# Mutating a nanobody against a DUF1292 domain-containing protein

The target is a DUF1292 domain-containing protein from Paenibacillaceae.

Target sequence: MILLVEILEASMVYSKEDGHVGKVAFAVENHKQPYEIMLFSKKGKEWSYSLNFLNEPGGEEDIEAVEELLEDDDIYDQLIEAAKSKLQKEA

Starting nanobody, numbered sequentially along the chain: QLQLVESGGGLVQAGGSLRLSCTASGSTYMMGWFRQGPGKEREFVAVIIVSDGDTYYVDSVKGRFTISRDNAKNTLYLQMNSLKSEDTAVYYCAAQPSPKLPSFRYWGKGTRVTVSS

Predicted starting complex, target first:
Amino acid sequence: MILLVEILEASMVYSKEDGHVGKVAFAVENHKQPYEIMLFSKKGKEWSYSLNFLNEPGGEEDIEAVEELLEDDDIYDQLIEAAKSKLQKEA
Amino acid sequence: QLQLVESGGGLVQAGGSLRLSCTASGSTYMMGWFRQGPGKEREFVAVIIVSDGDTYYVDSVKGRFTISRDNAKNTLYLQMNSLKSEDTAVYYCAAQPSPKLPSFRYWGKGTRVTVSS
Repeated sequence: MILLVEILEASMVYSKEDGHVGKVAFAVENHKQPYEIMLFSKKGKEWSYSLNFLNEPGGEEDIEAVEELLEDDDIYDQLIEAAKSKLQKEA
Repeated sequence: QLQLVESGGGLVQAGGSLRLSCTASGSTYMMGWFRQGPGKEREFVAVIIVSDGDTYYVDSVKGRFTISRDNAKNTLYLQMNSLKSEDTAVYYCAAQPSPKLPSFRYWGKGTRVTVSS
């Protein structure tokens, strides 16, 4: 279930004091502009996110469509796992 | 509709401090600061989840910036210490009014911060 989104860049930082902060830039099939999702979680179990256009602002309908896609756990988890795959923990 | 009004920007020397404020006209679930430097994309700076006070920061400001909120005044703050020239940007306040709206929908007009060497 990954054909609708294309991961362009991903990163995540973790510290015990600040928790997880992730960032994923991604494109959505048939959308004109790419997006950026920020991902926040203290323990890595429950996540809050902020969704924006990556570069220039676009239409609200496009953001709303992506928010609906993120209700699909498979798509949401794909973005979370992309960011987590870039995680560098302190030793 | 939720309105956000920033203040506190200005010109400051490197190593100095500045405190930004943002007053929201209504209830919020999550509030944050973003910034856009000259010729750069807008970037995340800090966020606070209002209900439990959890905060998150971009790495480049950890230890220097502190996000906080006065719930009685519905006002968000960003205390910026040890300022560097790379902190020069327009700083935007943003808000997510409810957990059912998972993105920042409301943005202030921004307040300019210039850090001189």

Every structure here, and every gain, loss or lack of change in binding, is a computational estimate rather than a measurement.

1. We begin with V47W and P102R, which together are predicted to weaken binding relative to the starting nanobody, our initial reference. In that design, binder V47 rests against target F40, and binder P102 against target Y49 and E67. The variant cannot be placed reliably on the target, so its contacts are unknown. Both new side chains are much larger and may crowd these sites, but we cannot separate their effects. Neither is kept.

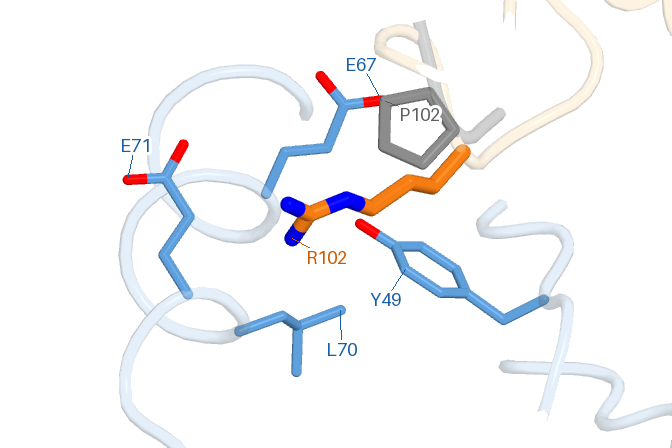
P102R laid onto the reference pose, with the old side chain in gray, the new one in orange, and target Y49, E67, L70 and E71 in blue. Here and below, any dashes link polar atoms that lie close in one sampled model; the text counts only contacts that most of the models share.

2. The pair Q96A and F104W is computed to be favorable. Binder Q96 only grazes target Y49, and the alanine makes no lasting contact. Binder F104 lies against target S50; tryptophan keeps that contact, hydrogen bonds to S50, reaches N52 and forms a backbone-to-backbone hydrogen bond with L51. Its larger ring, which carries a hydrogen bond donor, plausibly suits this partly polar strand, although the trial isolates neither mutation. Elsewhere, binder M30 gains contact with target S50, binder S103 adds a backbone hydrogen bond to target E67, and binder F44 loses target V21. Both mutations enter the reference.

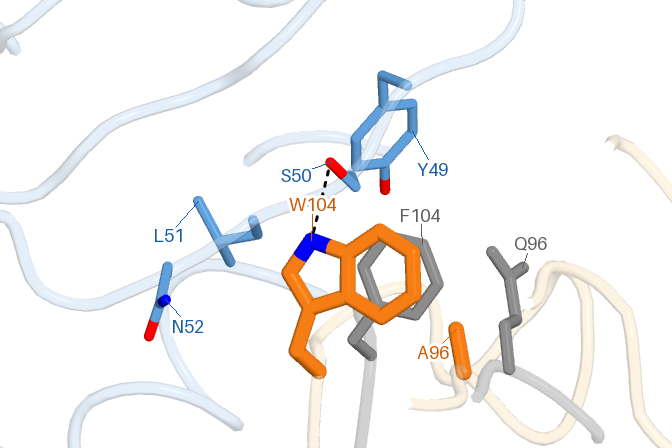
F104W and Q96A, shown with target Y49, S50, L51 and N52.

3. With D54S, binding is predicted to weaken sharply. Binder D54 sits against K42, in a target loop, whereas the serine variant has no dependable bound structure. No salt bridge is modelled for the aspartate, but its negative charge may still complement the lysine, and serine is both shorter and neutral. We keep D54.

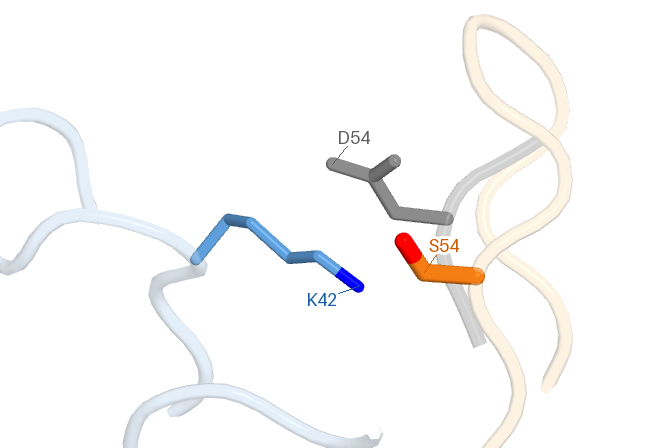
D54S beside target K42.

4. Next comes M30Y, computed to be strongly unfavorable. In the reference, binder M30 touches target F40 and S50, bridging strands of the target. With tyrosine, the position of the nanobody becomes uncertain. A flexible methionine may fit a space that a rigid aromatic ring cannot, and the reference stays as it is.

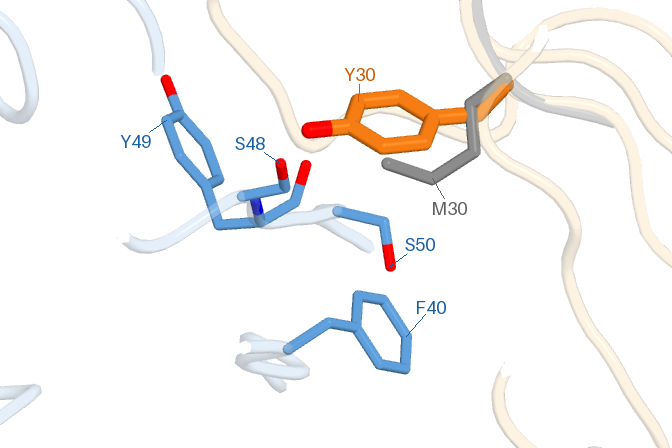
M30Y laid onto the reference pose, with target F40, S48, Y49 and S50.

5. Combining Y56M with R105N is predicted to weaken binding greatly. Binder Y56 nestles against target V21, F40, S41 and K42, and hydrogen bonds to the K42 backbone. Binder R105 forms salt bridges with target E60, E64 and E67. No convincing complex emerges for the variant. It gives up an aromatic ring with its hydroxyl at one site and a positive charge at the other, and either loss could matter. Both mutations are dropped.

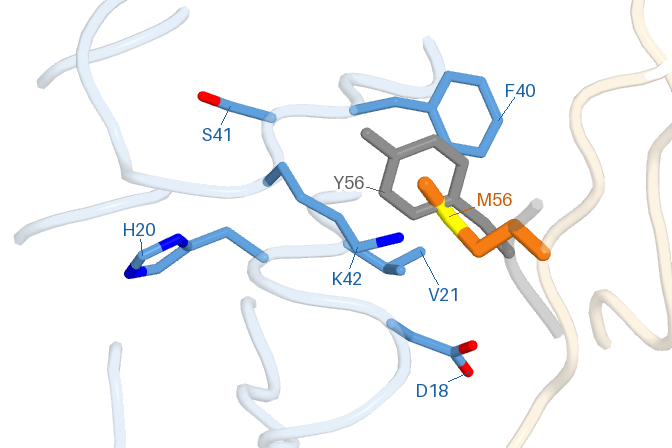
Y56M among target D18, H20, V21, F40, S41 and K42.

6. For P102Q, the computed effect is unfavorable. Besides touching target Y49 and E67, binder P102 makes a backbone-to-backbone hydrogen bond with target L51 in the reference. The glutamine variant's contacts cannot be read with confidence. Proline may hold this binder loop in a shape that meets the target strand, an idea that also fits the arginine variant in trial 1. P102 stays.

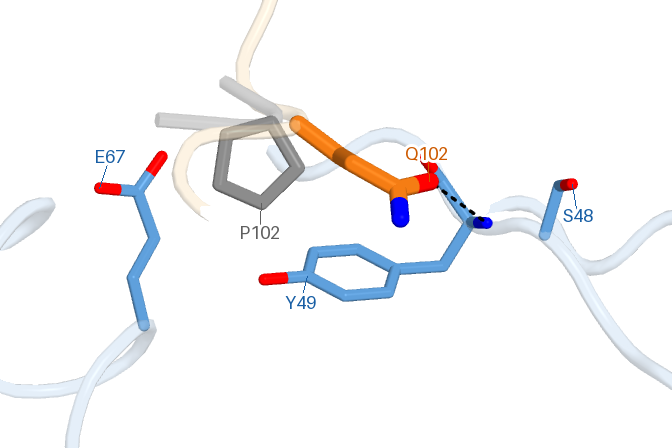
P102Q with target S48, Y49 and E67.

7. The mutation S103Y is predicted to strengthen binding greatly. Binder S103 touches target L51 and I63 and hydrogen bonds to E67. Tyrosine gives up that hydrogen bonding, but keeps L51 and I63 and extends to target N52, F53 and E60. The likely benefit is that its ring covers a largely hydrophobic patch between strand and helix, which serine is too small to fill. Nearby, binder L101 now leans on target E64, and binder R105 on target E60. Binder M30 loses target S50, binder P102 loses target E67, and the salt bridge from binder R105 to target E64 disappears. S103Y is carried forward.

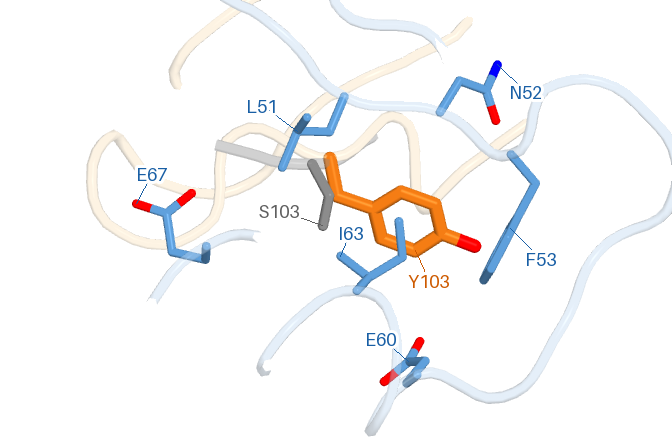
S103Y among target L51, N52, F53, E60, I63 and E67.

8. Now Y56M is made alone, and it is computed to be highly unfavorable. Binder Y56 still lies against target V21, F40, S41 and K42 in the reference, while the variant finds no well-defined placement. Unlike trial 5, this trial isolates the position. Methionine is hydrophobic, but it has neither a flat ring nor a hydroxyl to offer the target K42 backbone, so hydrophobicity alone seems insufficient. The tyrosine is retained.

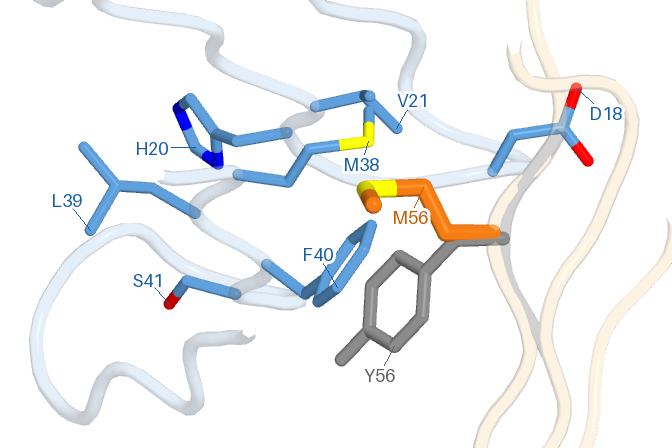
Y56M laid onto the reference pose, with target D18, H20, V21, M38, L39, F40 and S41.

9. On the present reference, M30Y is predicted to weaken binding severely. Binder M30 now touches only target F40, yet tyrosine again leaves the complex unresolved. Seeing this both with and without binder Y103 suggests a local problem, perhaps the bulk or stiffness of the ring. We keep methionine.

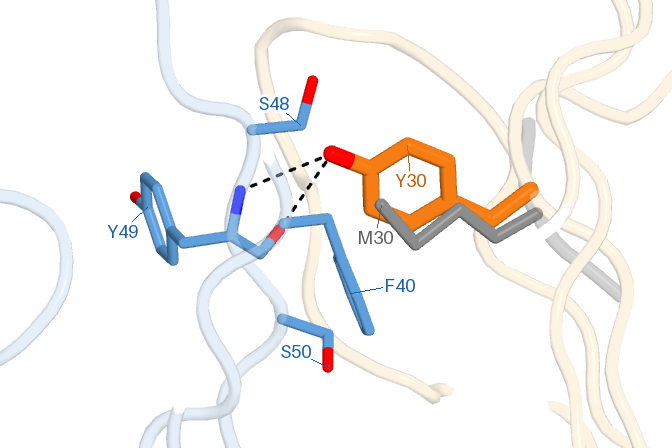
M30Y near target F40, S48, Y49 and S50.

10. Y56V is computed to be very unfavorable and is discarded. The variant yields no trustworthy arrangement to inspect. Valine is short and branches close to the backbone, so it probably cannot stretch from target V21 and F40 across to S41 and K42 as tyrosine does. Its side chain also cannot form a hydrogen bond.

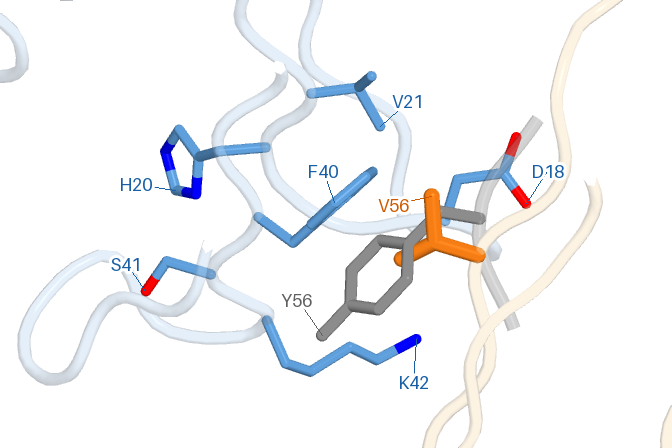
Y56V with target D18, H20, V21, F40, S41 and K42.

11. Together, V47F and Y56I are predicted to weaken binding by a wide margin. Binder V47 and Y56 both press on target F40 in the reference, and where their replacements would sit is unclear. Adding a ring at position 47 evidently does not make up for removing one at 56, although we cannot say whether the phenylalanine is harmful in itself. The reference is unchanged.

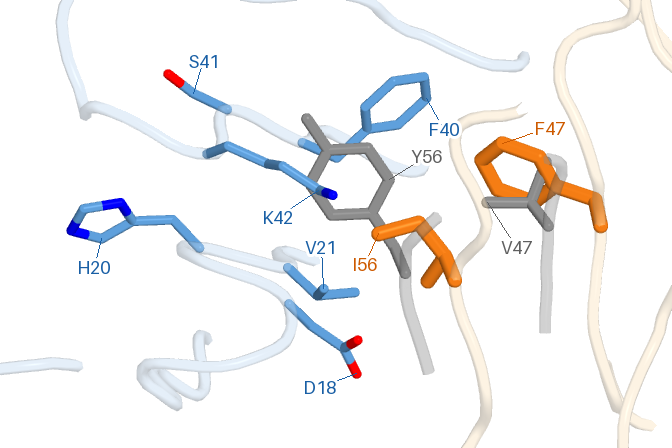
Y56I and V47F, shown with target D18, H20, V21, F40, S41 and K42.

12. For R105H, the computed result is strongly unfavorable. Binder R105 both lies against target E60 and forms a salt bridge with it; histidine preserves the contact but loses the bridge. In addition, binder L101 loses target E64, and binder W104 loses its contact with target N52 and its backbone hydrogen bond with L51. Histidine is shorter and mostly uncharged at neutral pH, so it may fail to tether this loop to the acidic helix. Arginine stays.

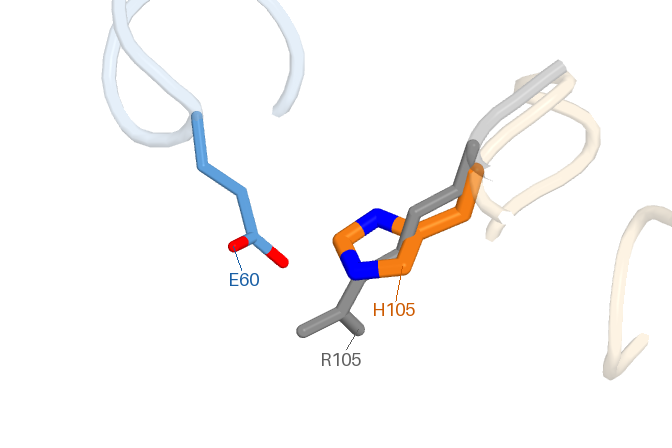
R105H beside target E60.

13. When V47L and L101V are combined, binding is predicted to weaken substantially. In the reference, binder V47 meets target F40 and binder L101 meets target E64. The variant has no reliable binding geometry, and the contacts do not explain why such conservative changes cost so much. Neither is adopted.

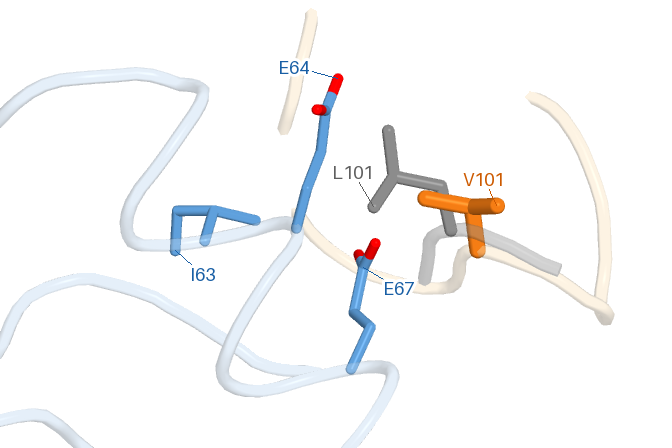
L101V with target I63, E64 and E67.

14. R105K is predicted to leave binding about the same. Like arginine, lysine rests against target E60 and forms the salt bridge. Binder P102 regains target E67, while binder L101 loses target E64. Set beside the histidine result, this suggests that position 105 needs a positive charge on a long side chain more than it needs arginine specifically. With no clear gain, the reference keeps R105.

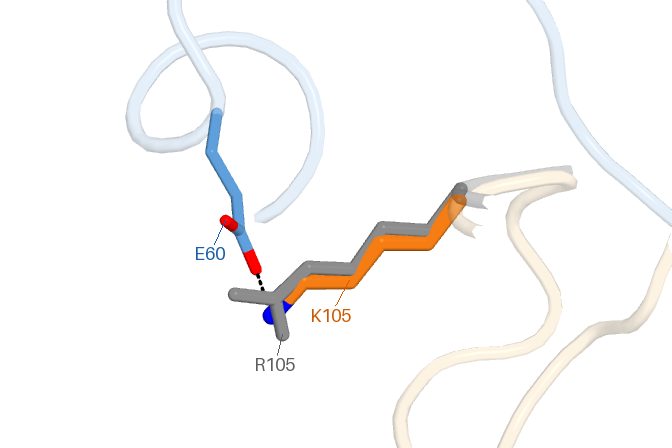
R105K beside target E60.

15. The combination of T55V and Y56I is computed to be highly unfavorable. Binder T55 hydrogen bonds to target K42 through its backbone, and binder Y56 to the backbone of that same lysine. The variant cannot be positioned with any certainty. Valine could in principle preserve a backbone bond, so the other results at position 56 make the missing tyrosine the likelier cause, without clearing T55V. Both are set aside.

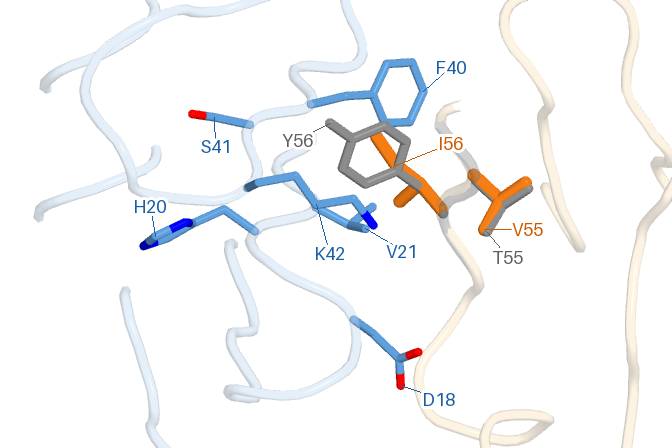
Y56I and T55V laid onto the reference pose, with target D18, H20, V21, F40, S41 and K42.

16. With L101D, binding is predicted to strengthen. Binder L101 touches target E64, whereas the aspartate touches target E67, bringing like charges close together. That would ordinarily be a cost, so the local contacts do not explain the gain. Elsewhere, binder M30 picks up target S48 and Y49, and binder P102 regains target E67. Binder R105 no longer lies against target E60 but keeps its salt bridge. Perhaps the loop settles differently and seats its neighbors better. L101D joins the reference.

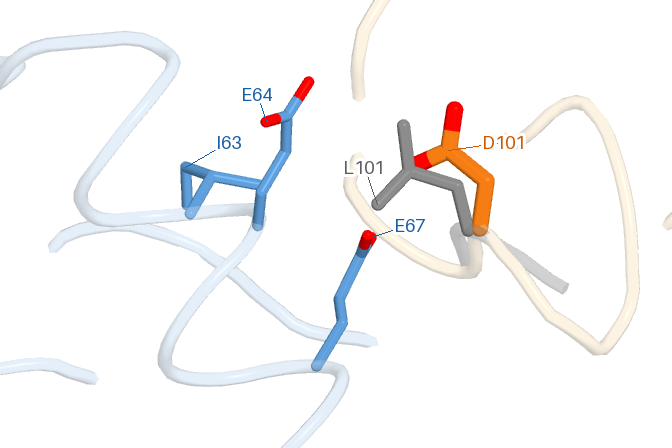
L101D with target I63, E64 and E67.

The best design overall carries Q96A, L101D, S103Y and F104W. It is predicted to bind much more strongly than the starting nanobody, and its interface is modelled with confidence.

Final sequence: QLQLVESGGGLVQAGGSLRLSCTASGSTYMMGWFRQGPGKEREFVAVIIVSDGDTYYVDSVKGRFTISRDNAKNTLYLQMNSLKSEDTAVYYCAAAPSPKDPYWRYWGKGTRVTVSS

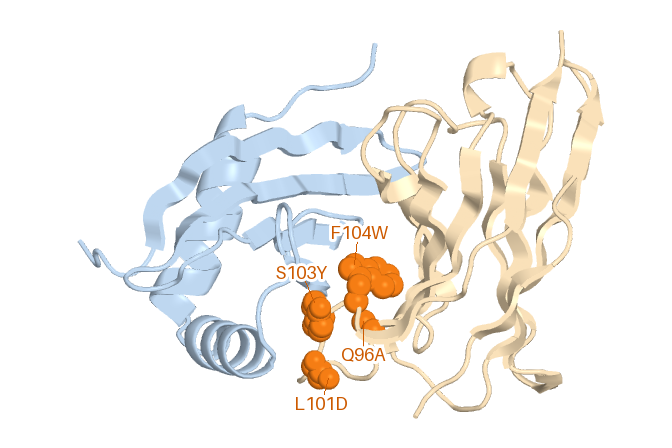
The whole final complex, with the target in pale blue, the binder in pale orange and the mutated side chains as orange spheres.

So what does this target want from a binder? The predictions favor aromatic side chains along the target strand that runs from S48 to F53. The clearest gain comes from tyrosine at binder position 103, which ends up against target N52, F53 and the helix residue I63. Tryptophan at 104 adds packing and hydrogen bonds along that strand, though its benefit is seen only together with Q96A. In the same binder loop, the predictions favor proline at 102 and a long, positive side chain at 105, either arginine or lysine, to pair with target E60. They also prefer aspartate to leucine at 101, for reasons that remain uncertain.

Around target F40 and K42, the predictions favor keeping what the nanobody already has: a tyrosine at 56 that both packs and hydrogen bonds, an aspartate at 54 beside the target lysine, and a flexible methionine at 30. Binder F44 against target M38 and F40, and the salt bridge from binder K62 to target D18, persist in the final model but are never tested.

The changes to avoid, on these predictions, are aliphatic replacements for binder Y56, tyrosine at 30, serine at 54, glutamine at 102 and histidine at 105. Larger residues at binder position 47 appear only in unfavorable pairs, so valine is the cautious choice there, without being a demonstrated requirement.